The target was the pyridoxamine 5'-phosphate oxidase N-terminal domain-containing protein from the Terrabacteria group.

Target sequence: MHETRQDFSALQKLLDASRSKAGTHLREVFSDELALTAKEIADRLTGVRVLAVATVTAAGEPLVAPVDGIFYRGHVHFGSSPDSVRLRHLSARPSVSAAYVEGEQFAIVVHGRAVRVGLADPMHRGFRDCLVEVYEPRFGPGWIDRAAASATYFRIEPRRMFGSRLPG

Starting minibinder sequence: EKSLYDLVAEEAARRGLTISEEQIEDIVFAVLRKNYAAFGNALPPPMERLVRLAMREVEKAAR

Folding the sequences together gives this model.
């Protein structure tokens, strides 16, 4: 886990603000009793989690696809290949949403804007090291340098975020 | 558990194929880039399928 106290504090403020602005239906589903804290969200998003990621087409239509998600420093990150439709959509329209749902147990949803994370940029070395940590056991050596040369990663800069247990 | 690289390297050795570490790394990355959700593709395939796809490329490169 790479989150600082300040990362958790900022995430908790986002969650609280998102809940306070939510409509009646969302508050009925994501009641205070069921709400996940910032720390609980980070724990549930540890490692690699397959997210449903939604982007917007030129026609204004939603497109959803499964993508590996990595939670780092209080933010959802995901990758896109240079050939992907997702990369083209987010380059033109950075609006993005992502969801992680574990069956009947809990759901985590974030809405915001995709911001590029260059793996070759020294400013993002911490995230690059996190990618090695989570993927190298599965992929083996050599992939990170190649990914840094060709893959695009995004961080979701959140506008709203929700996490809730589901009633049992 | 063994990485995709390890499984491919072991299978190449088992088949008696001569291939460099760098060639395996290139092939593994190309297969992942094309087929794995980490790189923005559809659903992540099982490791067994990734090994099969990589071995097709290993055999081409080793000839």
């Amino acid at each position: 886990m790479h989150e600082t106290r300040q990362d958790f504090s900022a995430l908790q403020k986002l969650l609280d603000a998102s809940r306070s602005k939510a409509g009646t239906h969302l508050r009925e589903v994501f009641s205070d009793e069921l709400a996940l804290t910032a720390k609980e969200i980070a724990d549930r998003l540890t490692g690699v989690r397959v997210l449903a990621v939604a982007t917007v087409t030129a026609a204004g239509e939603p497109l959803v696809a499964p993508v590996d998600g990595i939670f780092y420093r209080g933010h959802v990150h995901f990758g896109s290949s240079p050939d992907s439709v997702r990369l083209r959509h987010l380059s033109a329209r950075p609006s993005v949403s992502a969801a992680y749902v574990e069956g009947e147990q809990f759901a985590i949803v974030v809405h915001g804007r995709a911001v590029r994370v260059g793996l070759a940029d020294p400013m993002h070395r911490g995230f690059r090291d996190c990618l090695v940590e989570v993927y190298e056991p599965r992929f083996g050596p050599g992939w990170i340098d190649r990914a840094a040369a060709s893959a695009t990663y995004f961080r979701i800069e959140p506008r709203r975020m929700f996490g809730s247990r589901l009633p049992g | 558990e063994k990485s995709l690289y390890d499984l491919v390297a072991e299978e190449a050795a088992r088949r008696g194929l001569t291939i460099s570490e760098e060639q395996i790394e290139d092939i593994v990355f190309a297969v992942l880039r094309k087929n794995y959700a980490a790189f923005g593709n559809a659903l992540p395939p099982p490791m067994e399928r990734l090994v099969r796809l990589a071995m097709r490329e290993v055999e081409k490169a080793a000839r």

All structures and effects described here were computational predictions, and none was confirmed by experiment.

The first mutant, L4Q with E22P, was predicted to impair binding relative to the starting design. In helix 1, Gln4 kept the backbone hydrogen bond to target Arg138 and added packing against target Phe139. In helix 2, Pro22 only grazed target Arg146, as glutamate had. These contacts did not explain the loss, although proline may have unsettled its helix. The starting design remained the incumbent.

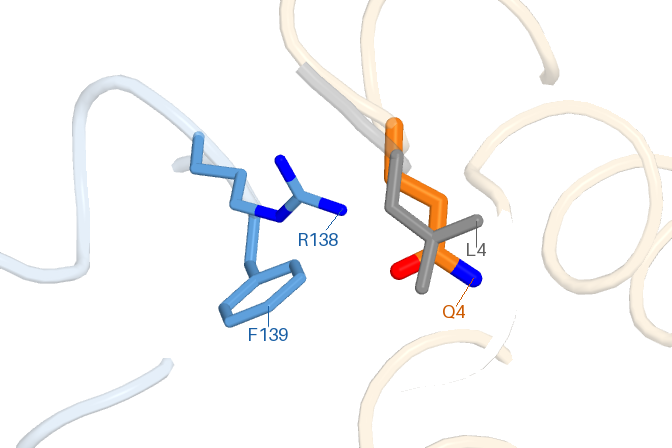
L4Q beside target Arg138 and Phe139, with the old side chain gray, the new one orange and target residues blue. Each close-up shows one of several predicted models, with close polar atoms joined by dashes; the description keeps to bonds found in a majority of the models.

R33Y with L43V gave a large predicted loss. Arg33, in helix 2, had formed a salt bridge with target Asp83, whereas the uncharged tyrosine merely lay against target Ser81 and Pro82. In the following loop, the shorter Val43 no longer reached target Pro66, and binder Phe39 lost its backbone pairing with Ser81. Either substitution could have been responsible, and neither was kept.

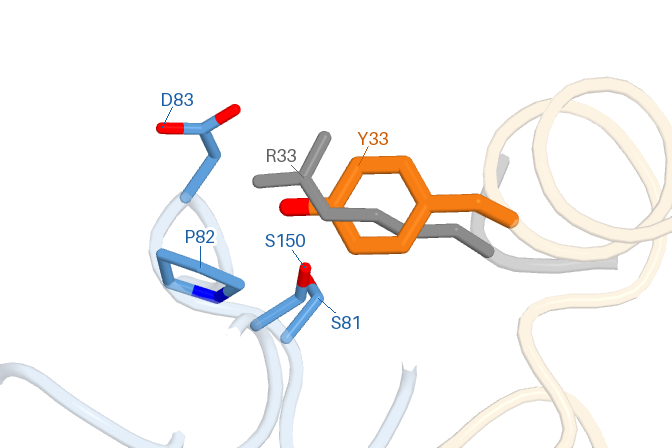
R33Y with target Ser81, Pro82, Asp83 and Ser150.

E25K and L32Y, both in helix 2, were together predicted to improve binding. Glu25 had made a salt bridge with target Arg146; Lys25 instead packed against that residue and stayed on target Pro141, while binder Glu22 took up a bridge to Arg146. Leu32 had rested on target Phe139 alone, but Tyr32 also reached target Tyr135 and Trp143. A broad ring plausibly filled this aromatic patch better, though its contribution was not isolated. This mutant became the incumbent.

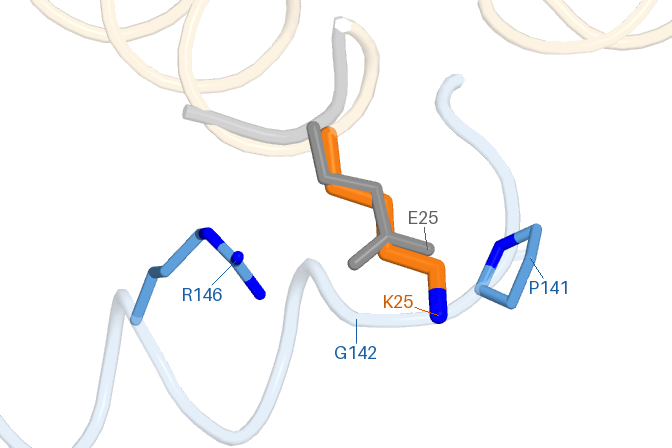
E25K with target Pro141, Gly142 and Arg146.

Pairing K2R with N41G was predicted to be beneficial. Residue 2 had no lasting target contact in either form. In the loop after helix 2, Asn41 had only brushed target Val50, whereas Gly41 made a backbone hydrogen bond to target Asp68. Glycine's conformational freedom may have allowed that approach, but the bond was not necessarily the source of the gain. Both substitutions were carried forward.

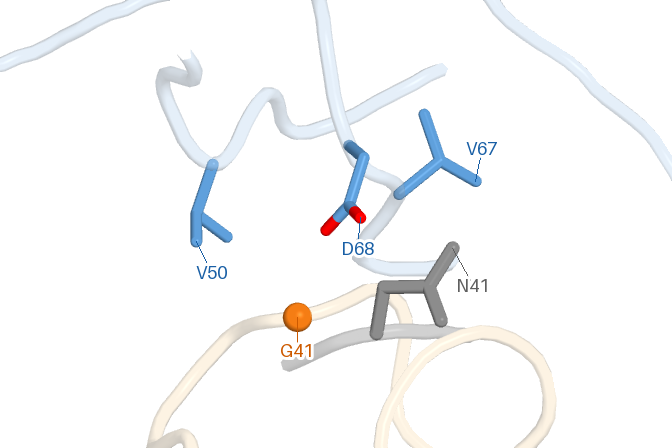
N41G near target Val50, Val67 and Asp68.

G41Q with M47R was predicted to be deleterious and was discarded. Gln41 gave up the backbone bond and only skimmed target Pro66 and Asp68. In helix 3, Met47 had packed against target Arg138, so arginine replaced a nonpolar neighbour with a second positive charge, probably a poor exchange.

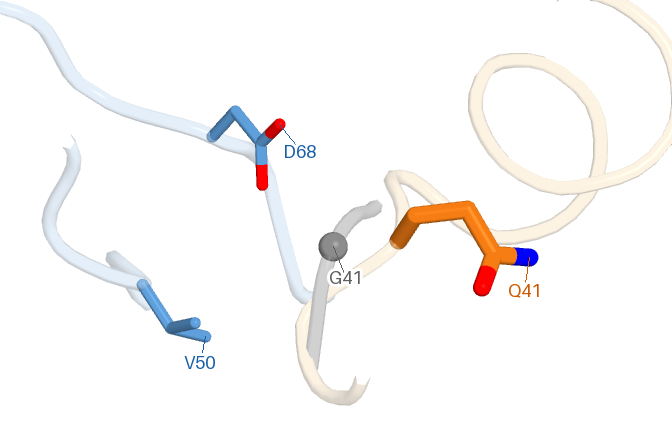
G41Q beside target Val50 and Asp68.

The K25W, F39Y mutant was predicted to impair binding severely. Trp25 spread along target Phe139 to Gly142 and left Arg146, while binder Tyr5 lost target Pro141 and binder Val28 lost target Phe139. The bulky indole may have displaced these neighbours. In the loop, residue 39 went from a marginal contact with target Pro66 to nothing steady. The incumbent stood.

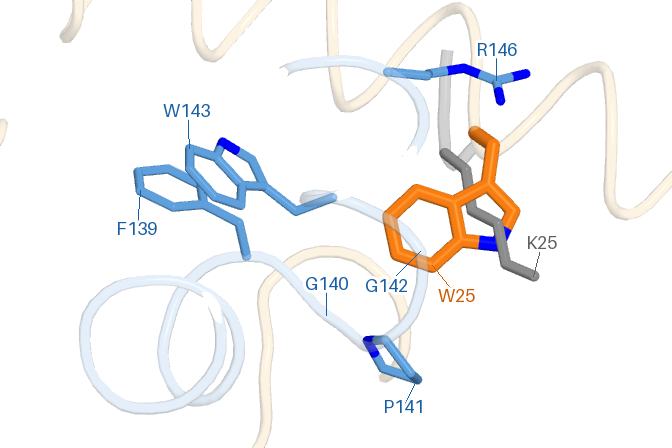
K25W with target Phe139, Gly140, Pro141, Gly142, Trp143 and Arg146.

Combining the reversion R2K with M47R produced a predicted loss, and neither was retained. Residue 2 again made no stable contact, and Arg47 surrendered methionine's packing on target Arg138 without finding another partner. Two losing mutants now shared M47R, which cast suspicion on it, although it was never tested alone.

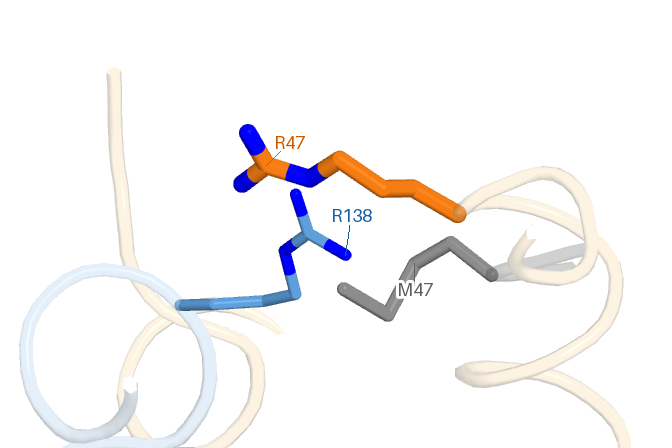
M47R and target Arg138.

G41Q with E59R was predicted to be neutral, leaving the incumbent in place. Gln41 traded the backbone bond to target Asp68 for packing on target Val48, and residue 59, in helix 3, had no steady contact before or after. The glycine's bond therefore seemed replaceable, and M47R looked the likelier cause of the earlier loss with G41Q.

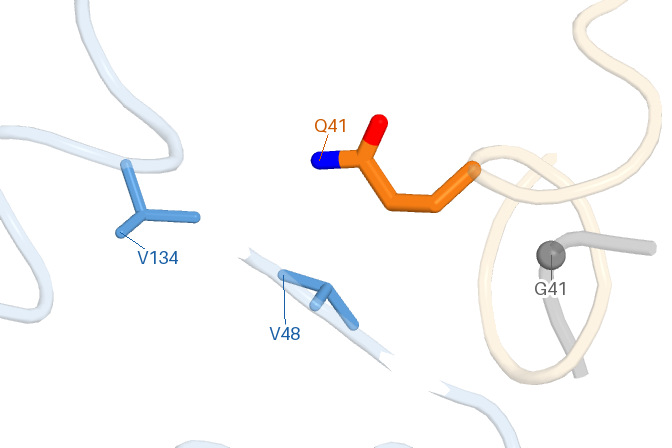
G41Q near target Val48 and Val134, with the old binder laid onto the new pose.

L4A with F29R was predicted to be highly damaging and was dropped. The mutant could not be placed reliably on the target, so only the old contacts were informative. Leu4 had covered target Phe139, and Phe29, in helix 2, had lain across target Trp143, Arg146 and Ala147. Both substitutions removed hydrophobic surface, and the new arginine might also have been repelled by Arg146.

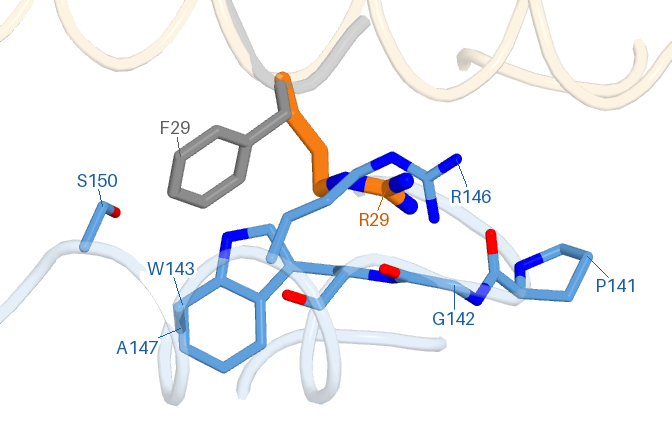
F29R laid onto the earlier design's pose, with target Pro141, Gly142, Trp143, Arg146, Ala147 and Ser150.

For R33W with A42Q, the result was a predicted loss. Arg33 by now sat only loosely against the target, whereas Trp33 packed on target Ser81 and Ala151. In the loop, Gln42 kept alanine's glancing contact with target Pro66 but not that with target Val50. Binder Phe29 and Tyr32 gained contacts, yet binder Tyr36 came off target Phe139, which may have outweighed the additions. The incumbent was unchanged.

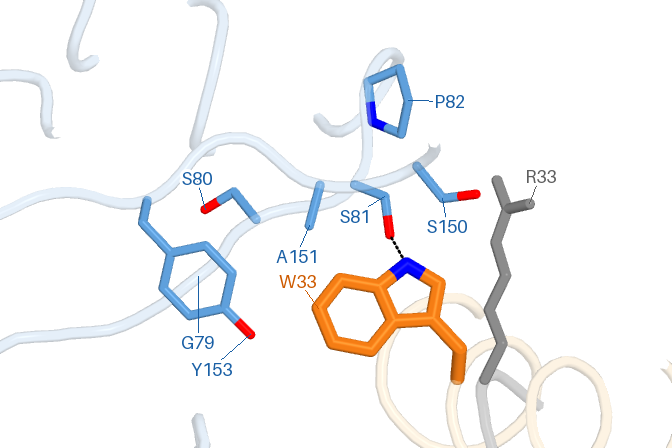
R33W among target Gly79, Ser80, Ser81, Pro82, Ser150, Ala151 and Tyr153.

S3T with D26E was predicted to be strongly deleterious and was set aside. Ser3, just before helix 1, had rested on target Phe139, and Asp26, in helix 2, had formed a salt bridge with target Arg146. No trustworthy arrangement emerged for the mutant, so the cause remained unclear. Both changes were conservative, suggesting that at least one site was sensitive to side-chain shape or length.

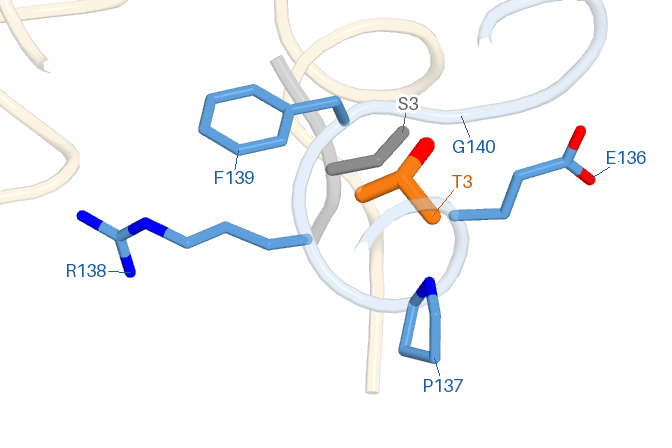
S3T with target Glu136, Pro137, Arg138, Phe139 and Gly140.

L4F with E22A brought a large predicted loss and was not adopted. Phe4 preserved leucine's backbone bond to target Arg138 and its packing on target Phe139, but binder Val28 and Tyr36 both lost that ring. Ala22 could not sustain the salt bridge to target Arg146. Crowding around Phe139, the missing charge, or both could have accounted for the result.

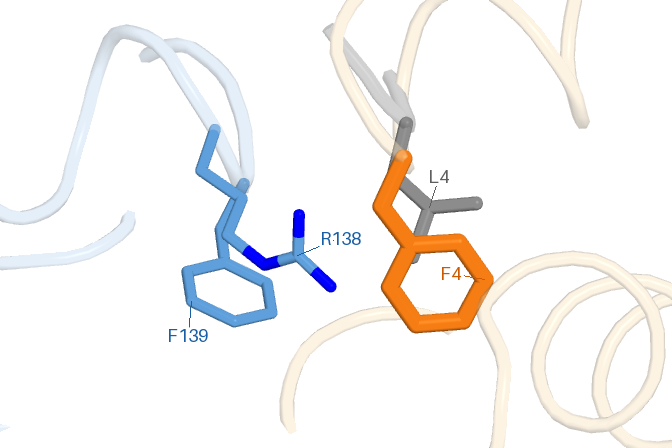
L4F beside target Arg138 and Phe139.

Y5M and F29L together were predicted to impair binding greatly, and the incumbent stayed. The modelled complex was too uncertain for new contacts to be read. Tyr5, in helix 1, had packed on target Pro141 and paired its backbone with target Phe139, while Phe29 had covered target Trp143, Arg146 and Ala147. Since both replacements were hydrophobic, a flat ring probably mattered in at least one place.

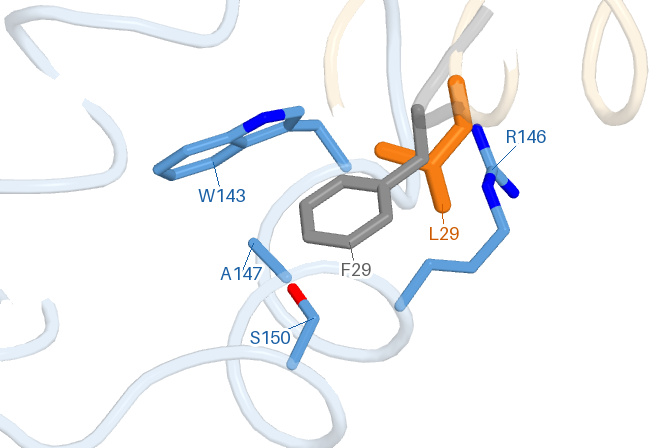
F29L with target Trp143, Arg146, Ala147 and Ser150.

F29Y with A38P was predicted to be advantageous. Tyr29 retained the ring's packing on target Trp143, Arg146 and Ala147 and added a hydrogen bond to target Ser150. Pro38 lightly touched target Pro66, where alanine had made no steady contact, and may have stiffened the loop. Binder Tyr36 also gained a hydrogen bond to target Asp68, although binder Met47 left target Arg138. The credit could not be divided, and both substitutions entered the incumbent.

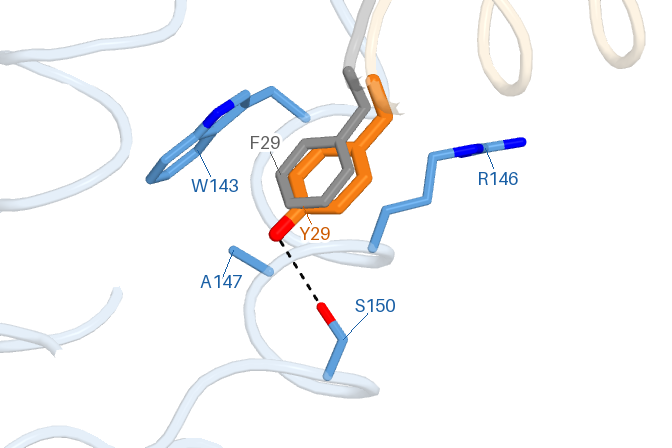
F29Y with target Trp143, Arg146, Ala147 and Ser150.

Y29E with Y32E was predicted to be severely damaging and was rejected. No dependable binding mode was found. The two tyrosines had covered the target surface around Phe139, Trp143 and Ala147. Glutamates there would presumably have lost that packing and been costly to bury, even with target Arg146 nearby.

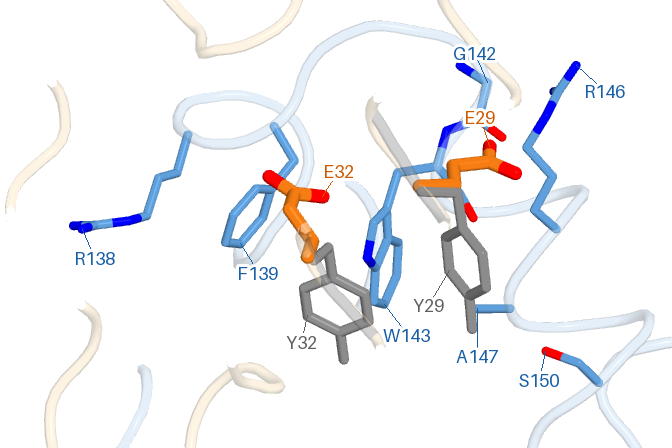
Y29E and Y32E laid onto the earlier design's pose, with target Arg138, Phe139, Gly142, Trp143, Arg146, Ala147 and Ser150.

E22L with Y36L led to a large predicted loss, and neither was kept. Leu22 forfeited the salt bridge to target Arg146. At the end of helix 2, Leu36 still met target Phe139 but lacked tyrosine's hydrogen bond and packing with target Asp68, and binder Gly41 lost its bond to that aspartate too. Removing polar anchors at two separate sites was a plausible explanation.

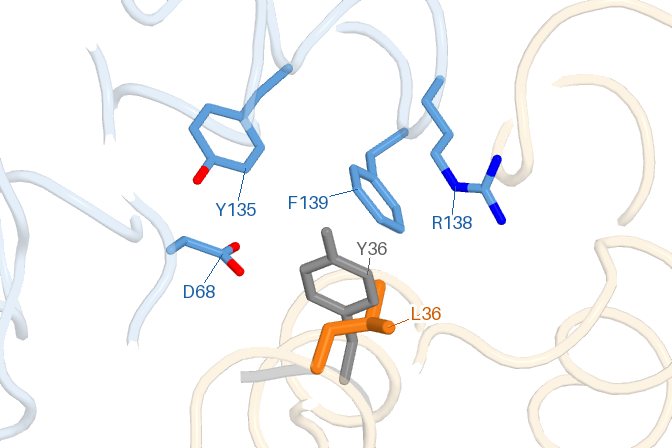
Y36L with target Asp68, Tyr135, Arg138 and Phe139.

The best design overall carried K2R, E25K, F29Y, L32Y, A38P and N41G. It represented a large predicted gain over the start, with a confidently modelled interface.

Final sequence: ERSLYDLVAEEAARRGLTISEEQIKDIVYAVYRKNYAPFGGALPPPMERLVRLAMREVEKAAR

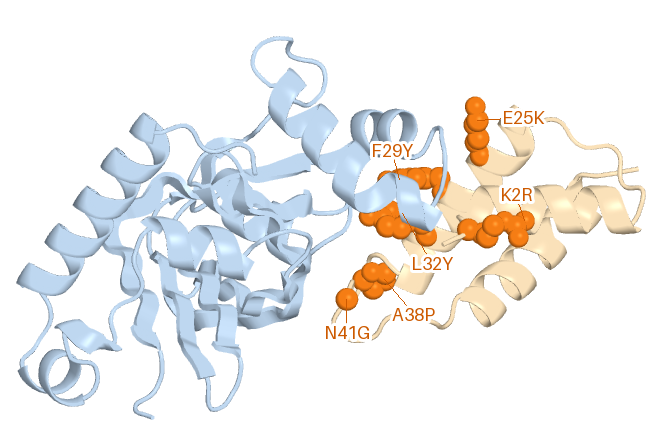
The final complex, with the target pale blue, the binder pale orange and side chains that differ from the start as orange spheres.

The predictions favored a binder whose helix 2 laid aromatic rings over target Phe139 and Trp143. Tyrosine suited binder positions 29, 32 and 36, with Tyr29 also hydrogen bonding to target Ser150 and Tyr36 to target Asp68. Binder Ser3, Leu4 and Val28 completed the packing around Phe139 with small or aliphatic side chains, and the Leu4 backbone bonded to target Arg138. Binder Tyr5 and Lys25 covered target Pro141, while the acidic Glu22 and Asp26 paired with target Arg146. In the binder's loop, Pro38, Gly41 and Ala42 were part of the preferred combination, though glutamine was tolerated at 41 in one pairing.

Because substitutions always came in pairs, the warnings were inferences. The predictions disfavored mutants that removed a ring at binder position 5, 29, 32 or 36, removed the acid at 22, put a bulky aromatic at 4, 25 or 33, or placed arginine at 47. Even the conservative pair of changes at 3 and 26 was predicted to be very costly.